Side-chain swaps in a minibinder for a bacterial DUF3558 protein

The starting design is an 89-residue helical minibinder that rests mainly on its fifth helix against a bacterial DUF3558 domain-containing protein. Every structure and binding change described here is computed, not measured.

Target: MPASIVVLVVTALFAASHPAERSAAAQPRRDYAKLDVCEAVPGEIIAHAVGGKLTAVRGTTDKSFSRCRYTVAMPGTDTPSGYVVWISPPDDFEDLKQSIEEPRATVTGLGDGAYIYRDKGDGRFKIYVLKKGDLTFEATADSPESARKVADAVAAHLWKTPIR

Starting binder: MSPEEELVDFLSNTEFTAENAEEALEKLVELVDKVGADAEEFEKEFRENVNGDIHKVAKKLVEKFFKVDEEKSRQIYLGLARLLRAFQQ

Here is the predicted structure of the unmutated complex.
Amino acid sequence: MPASIVVLVVTALFAASHPAERSAAAQPRRDYAKLDVCEAVPGEIIAHAVGGKLTAVRGTTDKSFSRCRYTVAMPGTDTPSGYVVWISPPDDFEDLKQSIEEPRATVTGLGDGAYIYRDKGDGRFKIYVLKKGDLTFEATADSPESARKVADAVAAHLWKTPIR
Amino acid sequence: MSPEEELVDFLSNTEFTAENAEEALEKLVELVDKVGADAEEFEKEFRENVNGDIHKVAKKLVEKFFKVDEEKSRQIYLGLARLLRAFQQ
């Protein structure tokens, strides 16, 4: 592997002569270990978006990632609906996109980029949304329509300028 | 903090660069050993594939070496992708 060492040195020189990737320099890292998604995205926003009554909110207690699960009672059924919101650094958007083997579709009119797919592992629909320089979030629901409603509500909440 | 939480914390909260990538891998291998996975085989497979498709390699490493829940699996995948990218710069 001596040629690999020489190549690494040459690669470093090419990297030094190439303009730094603007996304790496322009994207401040949040401390996502301290972000509480259940506080950042109150469950009443989710319940209102899907037309039900909030019955439970459960967040992760791990300091390494940030996720919240919302349980909503829906009119006309005894079966509650579950929703998930996951917030990640904006740099994760492309890596998450590339991890998906399922067919995915572009979602327009949401953040700076968004896509939806159906996860084969749990059969649920997941929308990933990017706001450049800020964050990526995932909204999970049992239908594409509900996932879109949740994603729209989360985006509206997170990216509105607070007045009060 | 459990060994799995320590591994996830390191991968989630460390900024990997071309300059620190080797040192970061050394630390990662120590944490892989702490979680009870085969650290020697992990390092070998990481290095054999370090110039490969970042996302395919990261996914394969997670699936092969770690028995963790979906949440931790996602975070390990993301951290490995960033570390592999740092090696390829």

The binder's fifth helix runs from the target's strand residues F65, R67 and W86 to a target helix bearing D92, D95 and L96. The binder's first helix lies beside target S64, and its fourth reaches target Q98 and E101. All swaps are in the binder. Each mutant is built on the running best and compared with it.

What happens with E15A and R82W, when E15 grazes target R29 and R82 sits near that same positive charge? The pair is predicted to destabilize the complex greatly. No reliable pose emerges, so contacts cannot explain the loss, and the starting design stays.

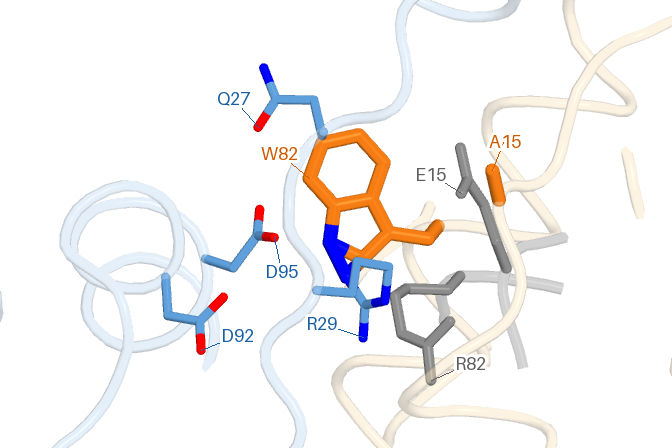
R82W and E15A near target Q27, R29, D92 and D95, with old side chains gray, new ones orange and target residues blue. Only one of the repeated predictions is pictured each time, with dashes for its possible hydrogen bonds; only those that persist from model to model count as bonds in the text.

How do K59R and Q75R fare, given that K59 forms a salt bridge with target E101 and Q75 lies against target F65? They are predicted to destabilize the complex. R59 keeps the bridge, but R75 hardly reaches F65, and binder E71 loses that ring too. Poorer cover of the aromatic surface may be the cost.

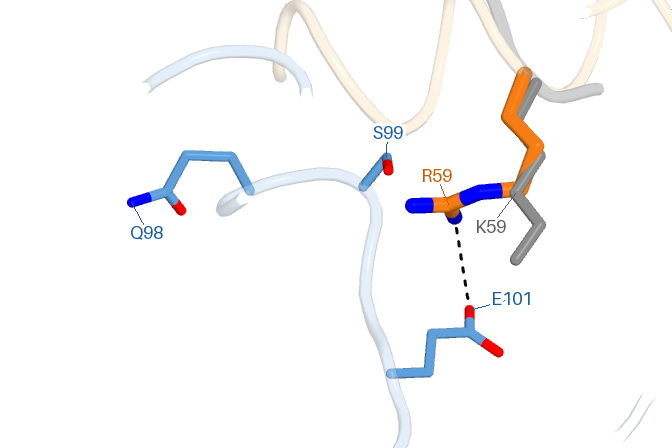
K59R beside target Q98, S99 and E101.

What about N13K with R74S? N13 only brushes target A33 and K63, while R74 contacts target W86 and L96, hydrogen-bonds to S88 and Y128, and pairs with E138. A large destabilization is predicted, with no dependable pose. Serine is probably too short to replace arginine's network, though N13K may contribute.

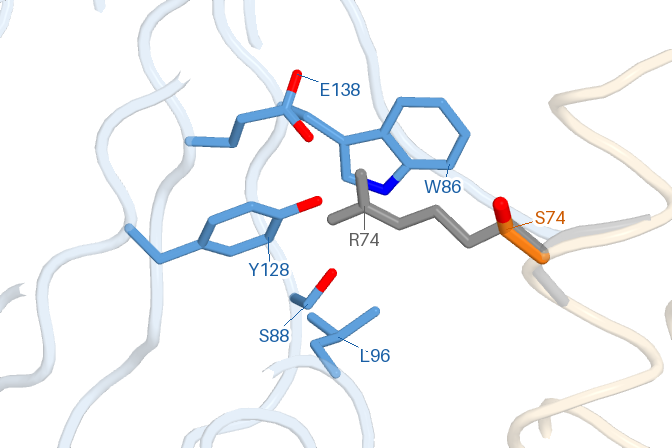
R74S, laid onto the earlier pose, with target W86, S88, L96, Y128 and E138.

What follows from E5D, Y77L and F87Y? E5 is near the like-charged target D62, Y77 rests on target D95 and S99 and hydrogen-bonds to the D95 backbone, and F87 has no consistent contact. The trio is predicted to destabilize the complex severely, leaving its placement uncertain. Losing the tyrosine hydroxyl is one plausible cause.

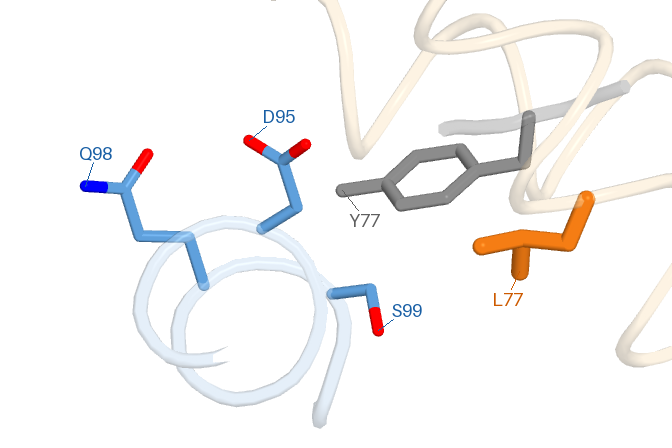
Y77L near target D95, Q98 and S99.

How does the complex respond to E15A, E70K and A81V? E15 grazes target R29, E70 pairs with target K126 near the acidic D119 and D122, and A81 just reaches target D95. These swaps are predicted to stabilize it, and all three enter the running best. A15 contacts target Q27 and makes a backbone hydrogen bond with it. K70 bridges to target D119, though it now sits near a like charge in K126. V81 and binder L78 press on D95, and binder R82 pairs with target D92. A closer fit may explain the gain, but no single swap can claim it.

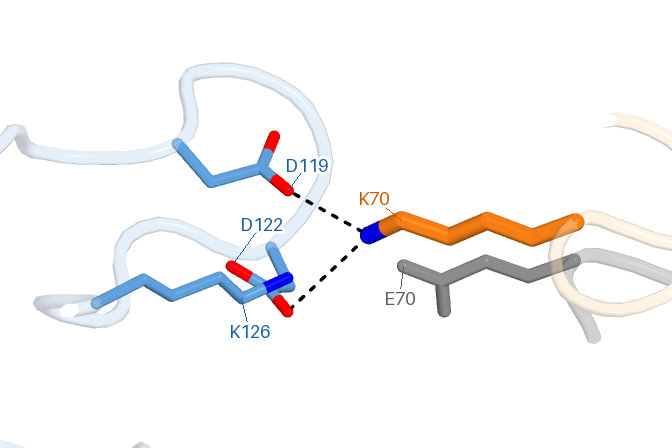
E70K among target D119, D122 and K126.

What do Q75M and R82W do, when Q75 lies on target F65 and R82 pairs with target D92 while touching the positive R29? The prediction is a more stable complex, and both are carried forward. M75 contacts F65 and R29, W82 rests on target D91, and binder N13 gains target R30. Methionine's flexible, nonpolar chain probably suits the aromatic surface. W82 and A15 were both in the first mutant, so their effect seems to depend on the surrounding sequence.

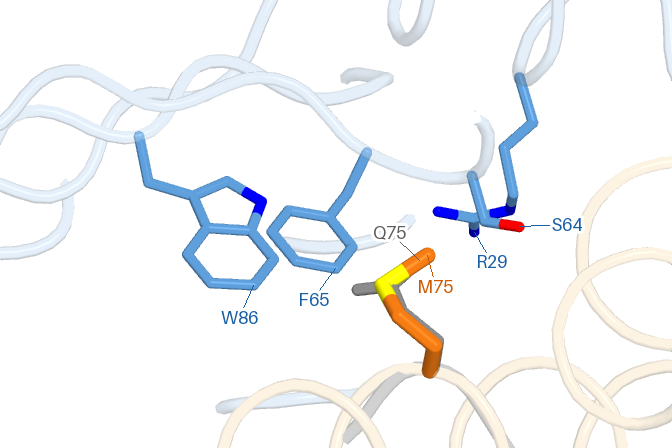
Q75M with target R29, S64, F65 and W86.

Where do K70E and E71M lead? K70 bridges to target D119 and D122, while E71 lies on target F65 and W86 and bridges to R67 and R69. Together they are predicted to stabilize the complex, and this mutant becomes the running best. E70 regains target K126, M71 lies across F65, R67 and W86, and binder N13 hydrogen-bonds to the backbone of target R30. Nonpolar packing may outweigh the lost salt bridges, although the two swaps are not separated.

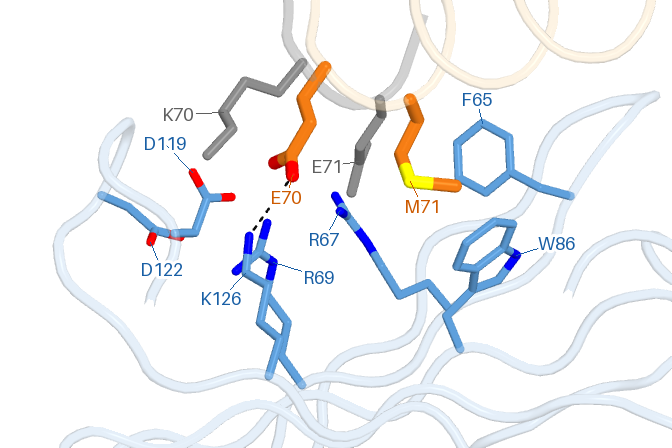
E71M and K70E with target F65, R67, R69, W86, D119, D122 and K126.

What comes of D9E and M75E, where D9 pairs with target R30 and M75 now covers target S64, F65 and W86? The complex is predicted to be far less stable. E9 keeps its bridge and E75 finds target R29, but the binder shifts and position 75 leaves the aromatic patch. A new salt bridge seems a poor trade for that packing.

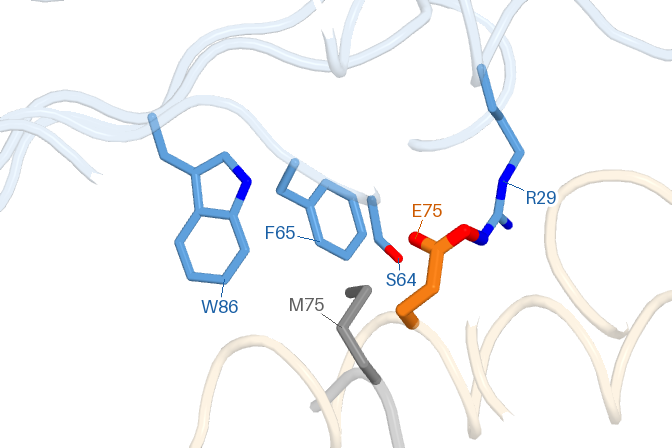
M75E near target R29, S64, F65 and W86.

And L78I, V81A and Q89K? L78 touches target R29, D92 and L96, while V81 and Q89 only skim target D95 and A24, respectively. This set is predicted to destabilize the complex sharply. I78 keeps D92 and L96 but loses R29, A81 still skims D95, K89 has no lasting contact, and binder W82 loses target S23. These modest changes do not fully explain so large a loss.

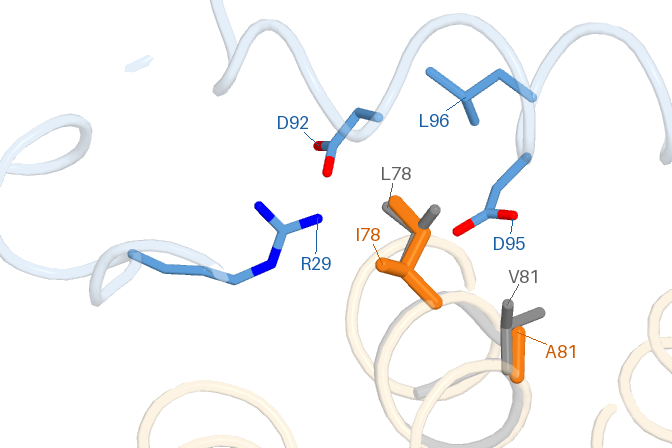
L78I and V81A with target R29, D92, D95 and L96.

What is the effect of M1Q and V81Q, with M1 resting on target K63 and V81 at the edge of target D95? Predicted stability falls steeply, and no trustworthy pose remains. Both swaps make a nonpolar side chain polar, but the sparse original contacts leave the cause unclear.

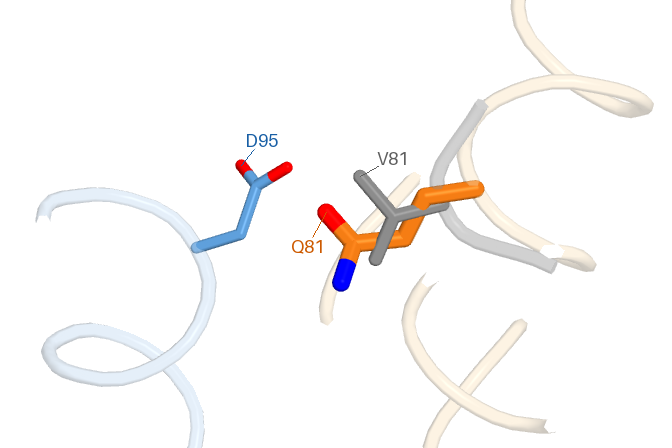
V81Q beside target D95.

How do D9E, H55F and V81A work out? D9 pairs with target R30, H55 touches target Q98 and hydrogen-bonds to D95, and V81 skims D95. They are predicted to destabilize the complex heavily, with no convincing placement. Phenylalanine cannot make histidine's hydrogen bond, which may be part of the reason.

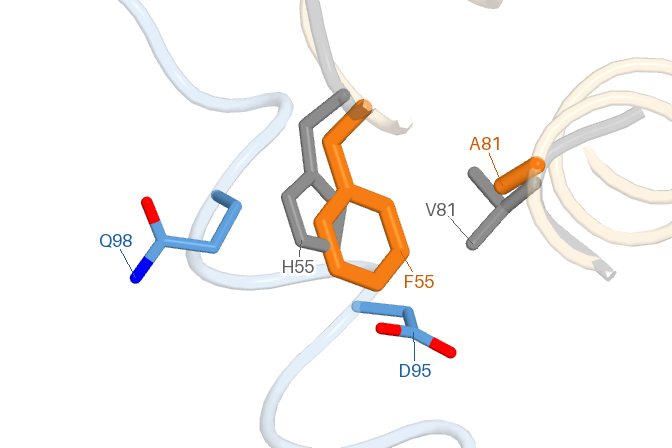
H55F and V81A, laid onto the earlier pose, with target D95 and Q98.

What if V8I and M75R accompany H55F? V8 brushes target S64, H55 bonds to target D95, and M75 covers target S64, F65 and W86. A much less stable complex is predicted. The binder shifts, I8 still brushes S64, and F55 touches D95 and target Q98 without the hydrogen bond. R75 keeps F65 and pairs with target D92 but gives up S64 and W86, again suggesting that charge fits poorly here.

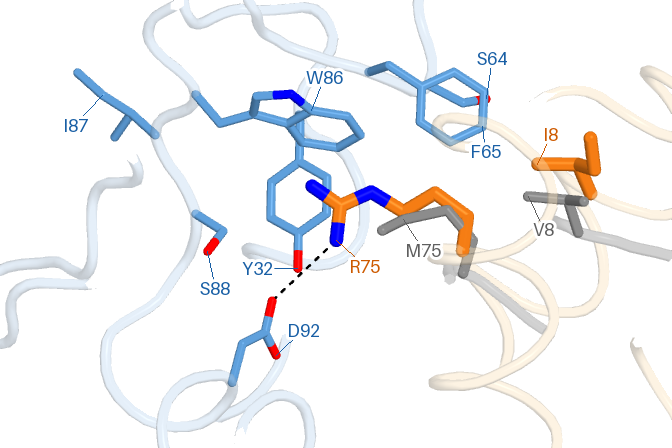
M75R and V8I with target Y32, S64, F65, W86, I87, S88 and D92.

What do N13Y and R85W bring, when N13 hydrogen-bonds to the backbone of target R29 and R30, and R85 pairs with target D95? They are predicted to destabilize the complex strongly, and the pose is unresolved. Bulky rings probably cannot reproduce these polar links.

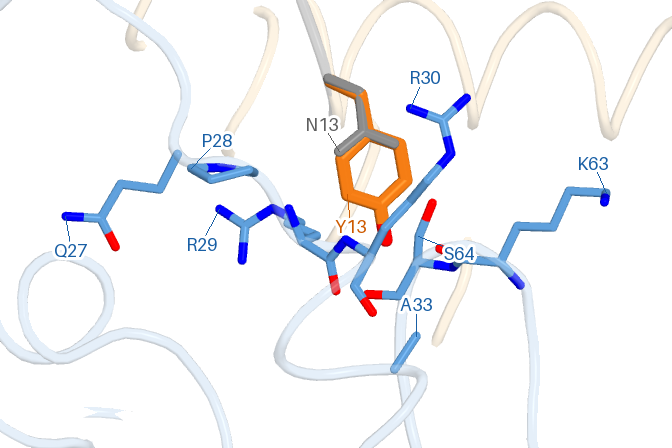
N13Y, laid onto the earlier pose, near target Q27, P28, R29, R30, A33, K63 and S64.

How about K59Y with R85Y? K59 touches target S99 and E101 and hydrogen-bonds to the S99 backbone, while R85 bridges to target D95. The predicted destabilization is large, with no firm pose. Removing two positive charges beside an acidic surface may be responsible.

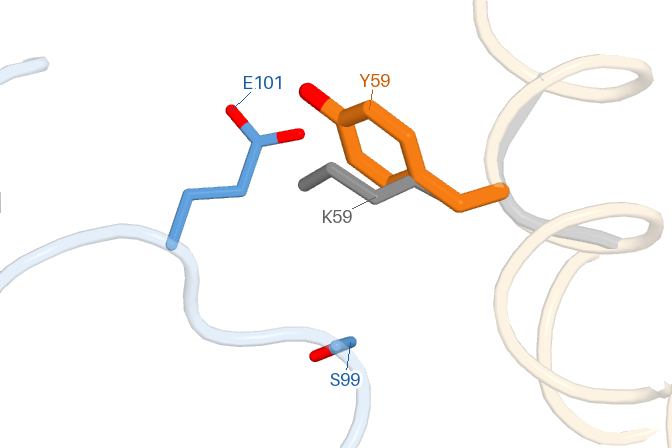
K59Y, laid onto the earlier pose, with target S99 and E101.

What results from E70W and L78K, given that E70 pairs with target K126 and L78 sits against target R29, D92 and L96? The mutant is predicted to destabilize the complex markedly and has no credible pose. Lysine may be ill suited between R29 and the nonpolar L96, though tryptophan's bulk could also matter.

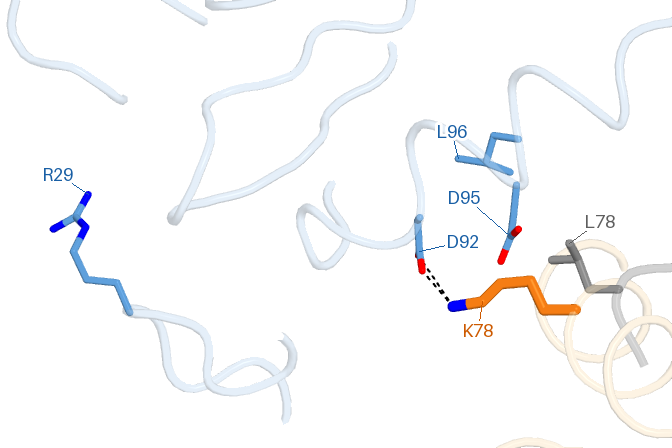
L78K among target R29, D92, D95 and L96.

What do A15R and M75E change, where A15 grazes target A25 and A26, and M75 covers target S64, F65 and W86? Predicted stability drops a long way. R15 finds no regular partner, and E75 pairs with target R29 and keeps S64 and F65 but loses W86. As in the other M75E mutant, binder N13 loses its backbone bond to target R30, hinting that glutamate disturbs the wider fit.

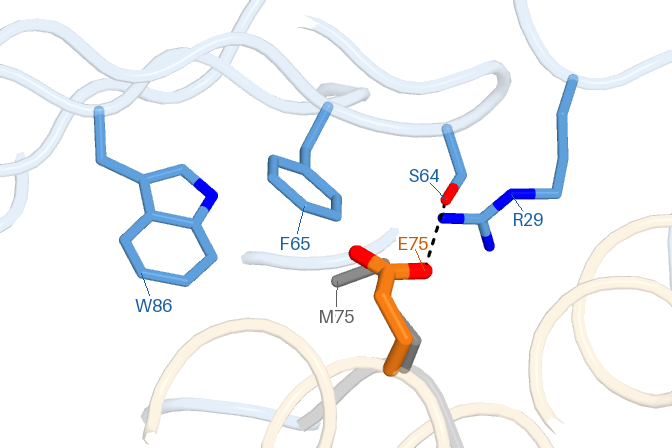
M75E with target R29, S64, F65 and W86.

The overall best is the mutant made by K70E and E71M. It differs from the start by E15A, E71M, Q75M, A81V and R82W, and is predicted to form a far more stable complex, with a confidently modelled interface.

Final binder: MSPEEELVDFLSNTAFTAENAEEALEKLVELVDKVGADAEEFEKEFRENVNGDIHKVAKKLVEKFFKVDEMKSRMIYLGLVWLLRAFQQ

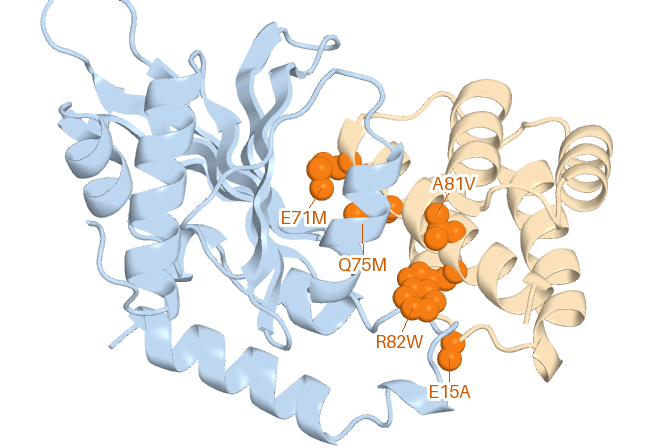
The final complex, with the target pale blue, the binder pale orange and side chains that differ from the start as orange spheres.

Since the swaps come in groups, single-position preferences remain inferences. The predictions favor flexible, nonpolar side chains at binder positions 71 and 75, covering target F65 and W86. They also favor leucine at 78 against target L96, valine at 81, and tryptophan at 82 against target D91 and the loop from S23 to A26. That loop also makes a backbone hydrogen bond with binder F16, next to the small A15.

Around this packing, the predictions favor keeping the polar links. Binder R74 pairs with target E138, and binder H55, Y77 and R85 converge on target D95. Binder K59 reaches the backbone of target S99, while binder D9 and N13 hold target R30. Position 70 faces mixed charges, and both glutamate and lysine appear there in improved designs. The changes to avoid, on these predictions, are a charge at 75 or 78, a short side chain at 74, loss of the hydrogen bond at 55 or 77, and aromatic rings at 13, 59 or 85.